Fitting an antibody to a LytTR DNA-binding domain

A surface that mixes rings, greasy side chains, acids and exposed backbone poses a chemical problem: a binder must cover the nonpolar parts without burying polar groups unpaired. Such is this site on the DNA-binding domain of a LytTR family transcriptional regulator from Phocaeicola plebeius. Every structure and binding effect described here is a computational prediction, not a measurement.

The target: MGNLRVLHSNHIGYFKYISTKKSWEIALTDGSFVRLKGNLRAKNLCAYNDRFIQIHQSYIINIQYLCMIQNNHCIMYPPFHHIYELCISQKYKRELTAYFYQF

The starting antibody Fv, our first parent: VH: QVQLQQSGPGLVKPSQTLSLTCGISGDSITSKYTAWNWLRQSPSRGLEWLGRTYYFSSFVNDYAVSMKSRITINPDTSRNQFSLQLNSVTPEDTAVYYCAREKTSKTETGRILDMVWGRGTLVTVSS VL: QSVLTQPPSASGTPGQRVTISCSGSSSLGDHSPINWYQQVPGKPPKLLIYYNSRRASGVSDRFSGSKSGTSASLAISGLQSEDEADYYCEAFDLSIKTTVFGGGTKLTVL

The predicted pose of the binder on its target:
């Protein structure tokens, strides 16, 4: 029997697809990544929690940590406030504007 | 090795625009996992973060809320530099201004790999 | 205006352990990491500690950081004369959605 790790949604900041490994990784609040099995798809991940929103073919964010959107990029709350790669592709942009007011 | 070269006037009159430039050698302003910051430091207010620009597919500017109405940070890829413009200055804007490169980990959330600062530029706002 | 409060000064003698506090307001939140910077007179700041307790590259293990709730502490063991500098804590302020610094602590090595 191996070790079991329990992942609570409030510890998940975002998911990143790693094309060279053909799998998703989870960025956690402790600064670590957890690699997922290669057969999990974005729709499966988003189904776990309504707060998991796909912003890009390679990125799913937890909107609990979303601070603001500027120039099609997600600026995140701590501890994810130094993640500079969370861009929104045009395919997903329409879905995101339904969640937020732009100021 | 990365170096930041600051330039700009050291004296600015009230109500005018403060304008500074930070040149980059040894790295590119479009480097991934990298943010280009402006900060300032004064005896009365201490250290203040003013804003940053970064590139990932396109440039993003992120400004301190208190400065948002007066500040512009402009990246310039052809000259490999980024500038600070601060409008409508007052004597409260007198400070040493710093540019800084923040490089972060691609593989570990929250890990700062490197911070490189310019030498600083004293800007005095006085009539 | 700062949500991070530091004592304006601290002192110690060579070989001693010195602790510099950084008290945050409730606007920091539970997940807001604290960073620490050292500034030697005449030089720009230098990152010492990031994410509460992680040492930046090339920083001596004499420097350590900790955080409990919104309060943080920088400890310097085996104090040396080159440790005489200003020390700043830094965090993200949730209420104004921006990075803020503490007022700084001037450390004197006696």
């Amino acid at each position: 029997m191996g070790n079991l790790r329990v992942l609570h949604s409030n510890h998940i900041g975002y998911f990143k697809y790693i094309s060279t490994k053909k799998s998703w990784e989870i960025a956690l609040t402790d600064g670590s990544f957890v690699r997922l099995k290669g057969n999990l798809r974005a729709k499966n991940l988003c189904a776990y929690n309504d707060r998991f929103i796909q912003i890009h073919q390679s990125y799913i964010i937890n909107i609990q940590y979303l601070c603001m959107i500027q120039n099609n990029h997600c600026i995140m709350y701590p501890p994810f406030h130094h993640i500079y790669e969370l861009c929104i592709s045009q395919k997903y942009k329409r879905e995101l504007t339904a969640y937020f007011y732009q100021f | 090795q990365v170096q930041l070269q600051q330039s700009g006037p050291g004296l600015v009159k009230p109500s005018q625009t403060l304008s500074l430039t930070c040149g980059i050698s040894g790295d590119s302003i479009t480097s991934k996992y990298t943010a280009w910051n402006w900060l300032r430091q004064s005896p009365s207010r201490g250290l203040e973060w003013l804003g940053r620009t970064y590139y990932f597919s396109s440039f993003v500017n992120d400004y301190a809320v208190s400065m948002k109405s007066r500040i512009t940070i402009n990246p310039d890829t052809s000259r490999n530099q980024f500038s600070l413009q601060l409008n409508s200055v007052t004597p409260e804007d007198t400070a040493v201004y710093y540019c800084a490169r923040e490089k972060t980990s691609k593989t570990e959330t929250g890990r700062i790999l490197d911070m490189v600062w310019g030498r600083g530029t004293l800007v005095t706002v006085s009539s | 205006q700062s949500v991070l409060t530091q004592p304006p000064s601290a002192s110690g003698t060579p070989g001693q352990r010195v602790t510099i506090s950084c008290s945050g307001s409730s606007s920091l939140g539970d997940h807001s990491p604290i960073n620490w910077y050292q500034q030697v007179p005449g030089k720009p700041p230098k990152l010492l500690i990031y994410y509460n307790s992680r040492r930046a590259s090339g920083v001596s293990d004499r420097f350590s950081g900790s955080k409990s709730g919104t309060s943080a502490s920088l400890a310097i063991s085996g104090l040396q004369s080159e440790d005489e500098a200003d020390y700043y804590c830094e965090a993200f302020d949730l209420s104004i959605k921006t990075t803020v610094f503490g007022g700084g602590t001037k450390l004197t090595v006696l």

Numbering is sequential along each chain. Antibody residues are labelled VH or VL, and all others are the target's.

The first mutant, VH F59W/K106R, is predicted to bind more tightly and becomes the parent. In CDR-H2, VH Trp59 keeps the backbone hydrogen bond to target Asn71. In CDR-H3, VH Arg106 brushes Phe33 where lysine brushed Lys16. These contacts do little to explain the gain.

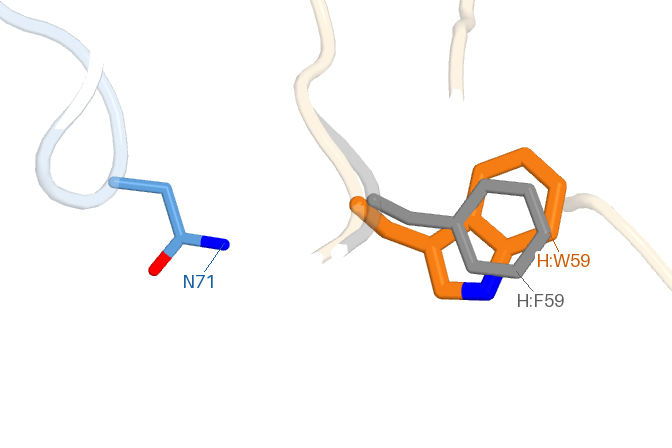
VH F59W beside target Asn71, with the old side chain gray, the new one orange and the target blue. The close-ups each come from a single predicted structure, whose polar contacts are dashed; the discussion ignores those that don't recur across predictions.

With VH Y33S/R52Q/F56V, predicted binding is reduced. VH Ser33 still hydrogen-bonds to Glu85, and VH Gln52 to Tyr84. VH Val56, however, leaves Tyr84 and Glu85 for His73 and Cys87, losing a backbone hydrogen bond to His73, while VH Thr109 releases Gly31. Shrinking several large side chains together may sacrifice too much coverage.

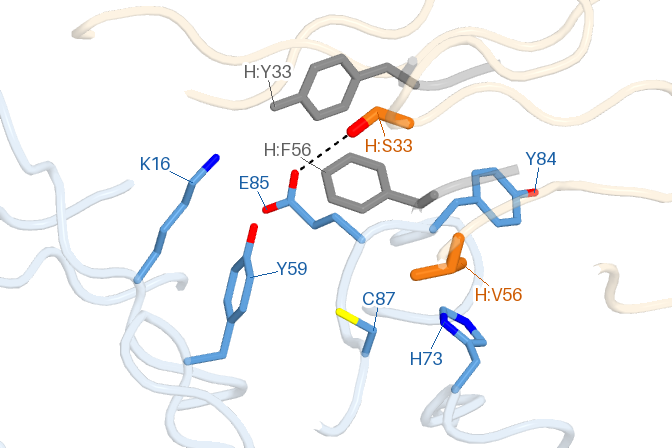
VH F56V and Y33S with target His73, Tyr84, Glu85 and Cys87.

VH K32R/Y54F with VL R54K is predicted to improve binding greatly, making it the new parent. VH Phe54 adds Ile75 to its Tyr84 contact, plausibly because a ring without a hydroxyl suits that greasy patch. The pose shifts: VH Tyr33 settles against Tyr84, and VH Arg52 moves from Tyr84 to hydrogen-bond with the His81 backbone. VL Lys54 gives up a bond to the Asp30 backbone, and VH position 32 still makes no lasting contact. No single mutation can claim the credit.

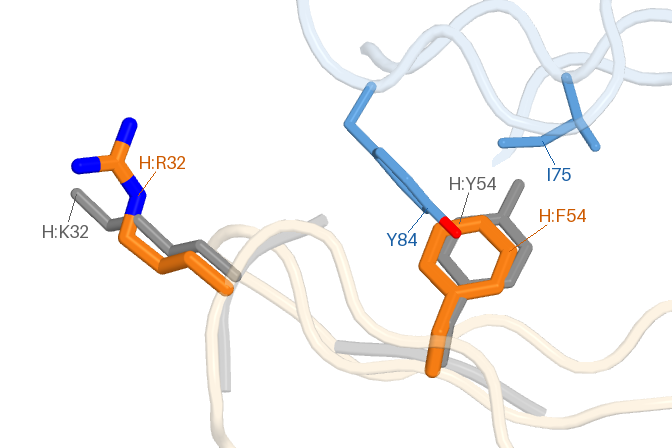
VH Y54F and K32R with target Ile75 and Tyr84, the old binder overlaid on the new pose.

Predicted binding is essentially unchanged by VH F56Y/S57G with VL P33V, so the parent stays. VH Tyr56 adds Glu85 to its contacts, VH Gly57 loses a glancing touch on His73, and VL Val33 covers Thr29 and Pro79 as proline did. A new salt bridge from VH Arg106 to Glu25 may be offset by VL Tyr51 releasing Thr29 and Pro79.

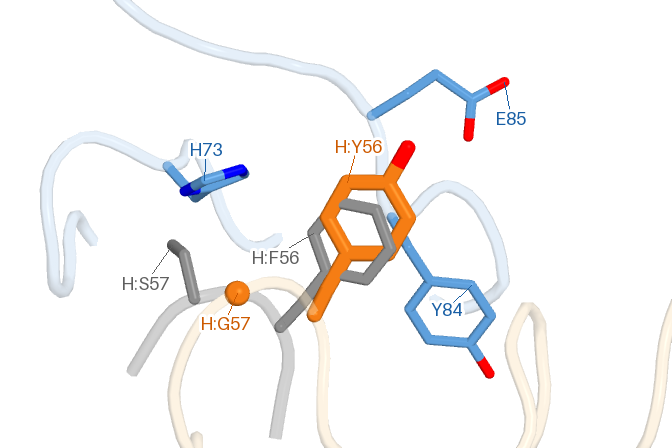
VH F56Y and S57G near target His73, Tyr84 and Glu85.

For VH F56I/E102G, the predicted effect is strongly negative. In the parent, VH Phe56 lies against His73 and Tyr84, and VH Glu102 grazes His81 and His82. The mutant cannot be placed reliably on the target, so its contacts offer no explanation.

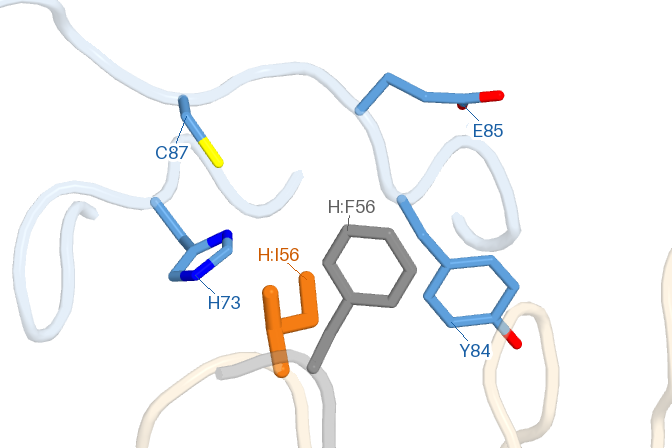
VH F56I overlaid on the parent's pose, with target His73, Tyr84 and Glu85.

VH S57L with VL D30E is predicted to bind more weakly. VH Leu57 makes fuller contact with His73, but VL Glu30, in CDR-L1, loses aspartate's hydrogen bond to His11. The charge is the same, so side-chain length may matter there.

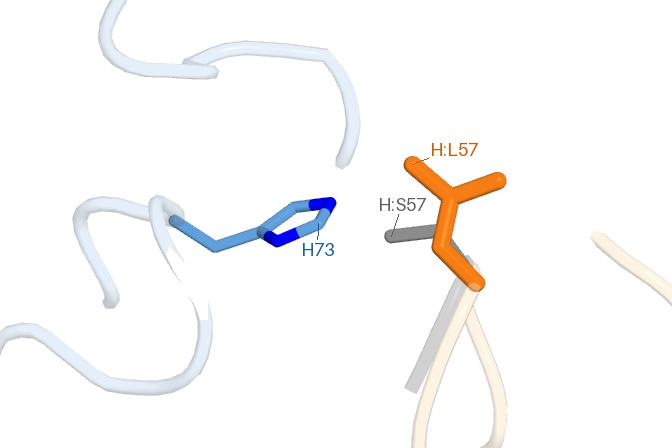
VH S57L beside target His73.

Combining VH Y33D/G110V with VL F92Y sharply reduces predicted binding. VH Tyr33, in CDR-H1, had covered Tyr84 and hydrogen-bonded to Glu85; aspartate loses both and probably repels Glu85. In the shifted pose, VH Val110 skims Gly31 through Phe33 instead of His82 and Ile83, while VL Tyr92 retains Tyr77 and Pro78.

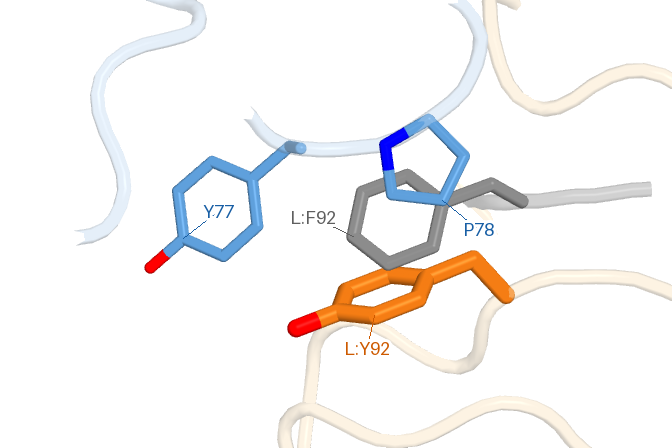
VL F92Y with target Tyr77 and Pro78.

VH Y33Q with VL H31V is predicted to impair binding severely. VH Gln33 touches Tyr84 but not Glu85. VL Val31 keeps Asn10 and the backbone bond to Thr29, but loses His11. The pose moves and VH Phe54 leaves Tyr84, suggesting that glutamine supports this cluster less well than a ring does.

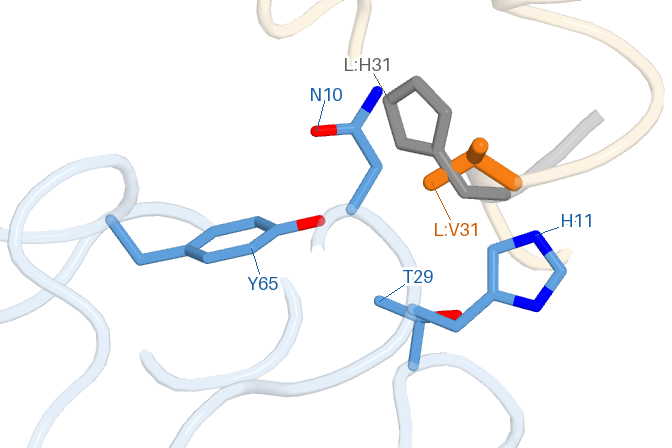
VL H31V among target Asn10, His11, Thr29 and Tyr65.

VH R52M/S58V/G110A leaves predicted binding about the same and is not kept. VH Met52 stays against His81 without arginine's hydrogen bond, VH Val58 trades a bond to Asn71 for contact with Gln70, and VH Ala110 skims Gly31 through Phe33. As the pose shifts, VH Glu102 gains a hydrogen bond to His81, perhaps compensating.

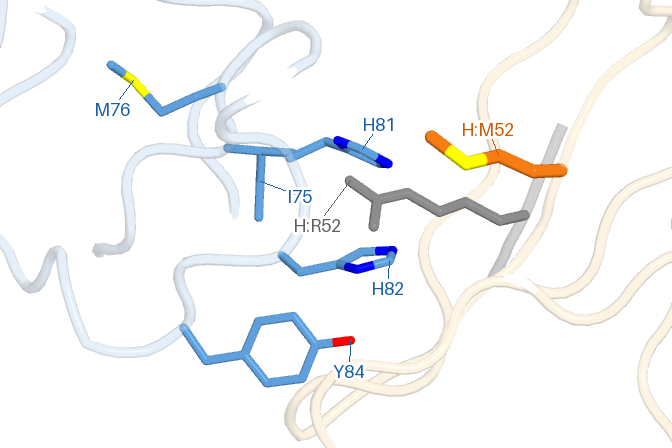
VH R52M with target His81, His82 and Tyr84.

The predicted effect of VH V60N with VL H31S is strongly negative. Polar VH Asn60 abandons the nonpolar contact valine made with Ile75. VL Ser31 loses Asn10, His11 and the Thr29 bond, only grazing Pro78 and Pro79 in an altered pose. Either loss could be responsible.

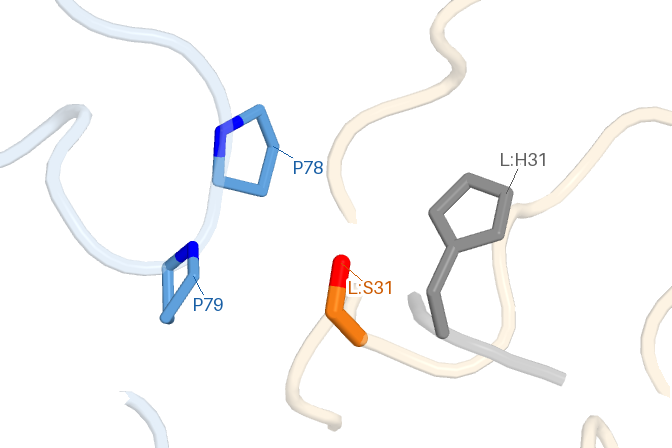
VL H31S near target Pro78 and Pro79, the old binder overlaid on the new pose.

VH F54I/S57G with VL K54R is predicted to bind much more weakly. VL Arg54 regains the Asp30 backbone, but VH Ile54 loses Ile75, and the shifted pose takes VH Tyr33 off Tyr84. VH Gly57, again without contacts, was tolerated earlier, which points toward the other mutations.

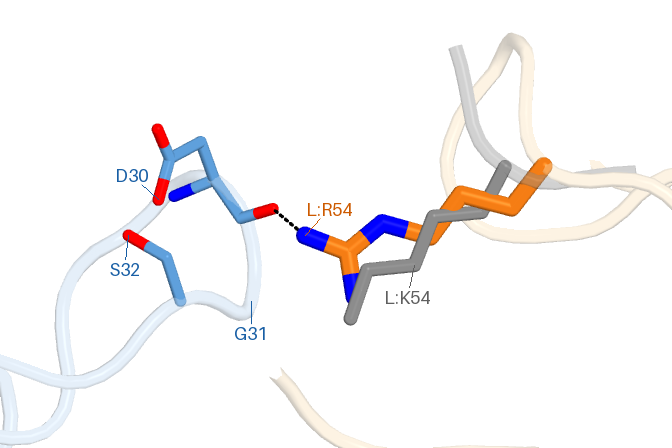
VL K54R with target Asp30, Gly31 and Ser32.

Predicted binding is improved by VH F56V with VL H31G/A56P, and this mutant becomes the parent. VH Val56 covers His73 and Tyr84 as phenylalanine did. VL Gly31 sheds Asn10 and His11 but keeps the backbone bond to Thr29. VL position 56 remains out of steady contact. Glycine's flexibility or proline's rigidity might help the loops, but the contacts do not explain the gain.

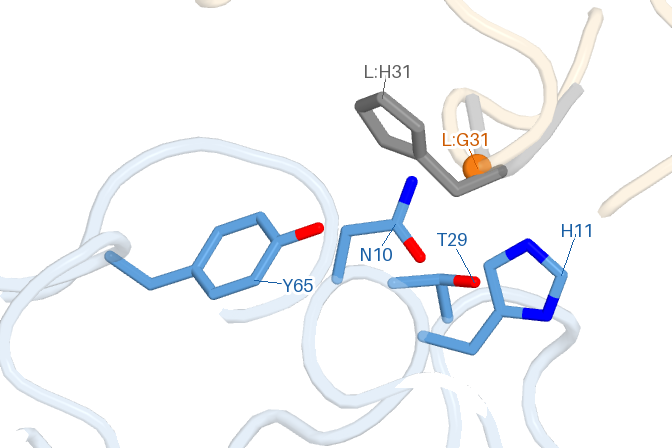
VL H31G with target Asn10, His11, Thr29 and Tyr65.

VH Y33T with VL F92R greatly reduces predicted binding. It removes the rings that meet Tyr84 and, from CDR-L3, Tyr77 and Pro78. Lost aromatic packing is a plausible cause, though no trustworthy pose emerges to show it.

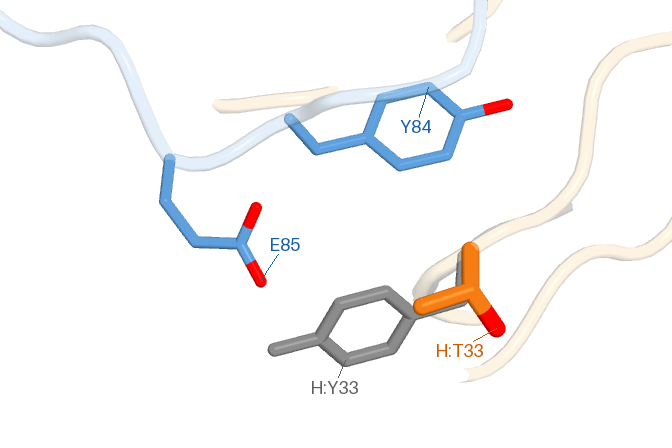
VH Y33T overlaid on the parent's pose, with target Tyr84 and Glu85.

VH V56D with VL G31S/P33Y is predicted to impair binding badly. VH Asp56 gains a backbone bond to His73 but sits against acidic Glu85. VL Ser31 loses the Thr29 bond, and bulky VL Tyr33 trades Thr29 for Pro78. The pose shifts, separating VH Phe54 from Ile75 and VH Tyr33 from Tyr84.

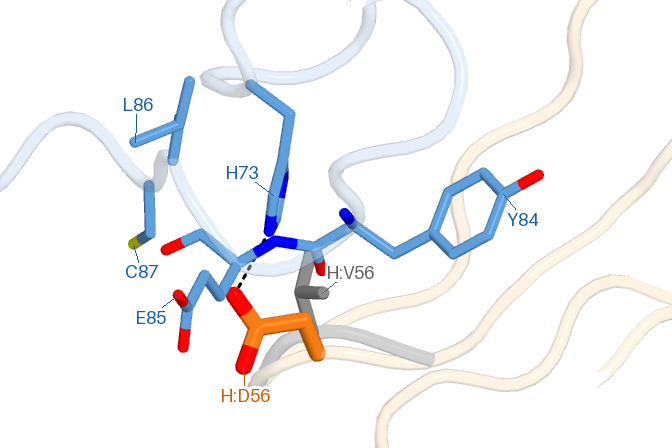
VH V56D with target His73, Tyr84 and Glu85, the old binder overlaid on the new pose.

For VH E102S with VL Y51L/F92L, predicted binding is far weaker. In the parent, VH Glu102 hydrogen-bonds to His82, VL Tyr51 spans Thr29 through Gly31 and bonds to the Pro79 backbone, and VL Phe92 meets Tyr77 and Pro78. The shorter replacements may not reach these partners, but the mutant's pose is too uncertain to tell.

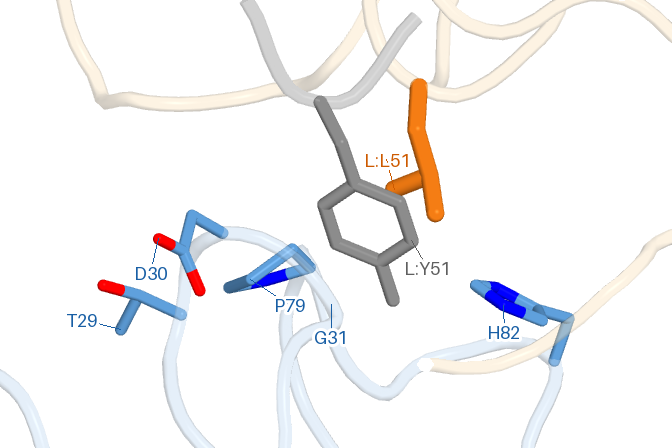
VL Y51L with target Thr29, Asp30, Gly31 and Pro79.

The best design overall carries VH K32R/Y54F/F56V/F59W/K106R and VL H31G/R54K/A56P. Its interface is modelled with confidence, and it is predicted to bind far more tightly than the starting antibody.

Its sequence: VH: QVQLQQSGPGLVKPSQTLSLTCGISGDSITSRYTAWNWLRQSPSRGLEWLGRTFYVSSWVNDYAVSMKSRITINPDTSRNQFSLQLNSVTPEDTAVYYCAREKTSRTETGRILDMVWGRGTLVTVSS VL: QSVLTQPPSASGTPGQRVTISCSGSSSLGDGSPINWYQQVPGKPPKLLIYYNSKRPSGVSDRFSGSKSGTSASLAISGLQSEDEADYYCEAFDLSIKTTVFGGGTKLTVL

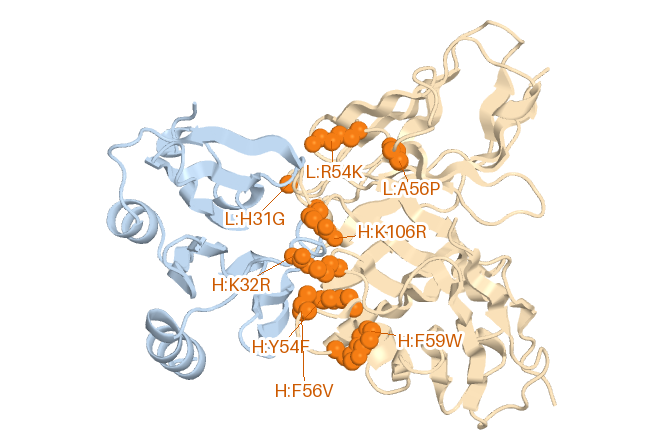
The final complex, with the target pale blue, the binder pale orange and the changed side chains as orange spheres.

Because mutations came in groups, preferences at single positions are inferences. The predictions favor nonpolar cover over target Ile75 and Tyr84: rings at VH 33 and 54, valine at VH 60, and an uncharged side chain at VH 56, where valine can suffice. Across Tyr77 to Pro79, they favor VL Phe92 and Tyr51. The favored polar contacts are VH Glu102 with His82, VL Asp30 with His11, and the backbone of VL Gly31 with Thr29. They disfavor acids near Glu85, serine at VL 31, and combinations that pull VH Tyr33 and Phe54 away from Tyr84 and Ile75.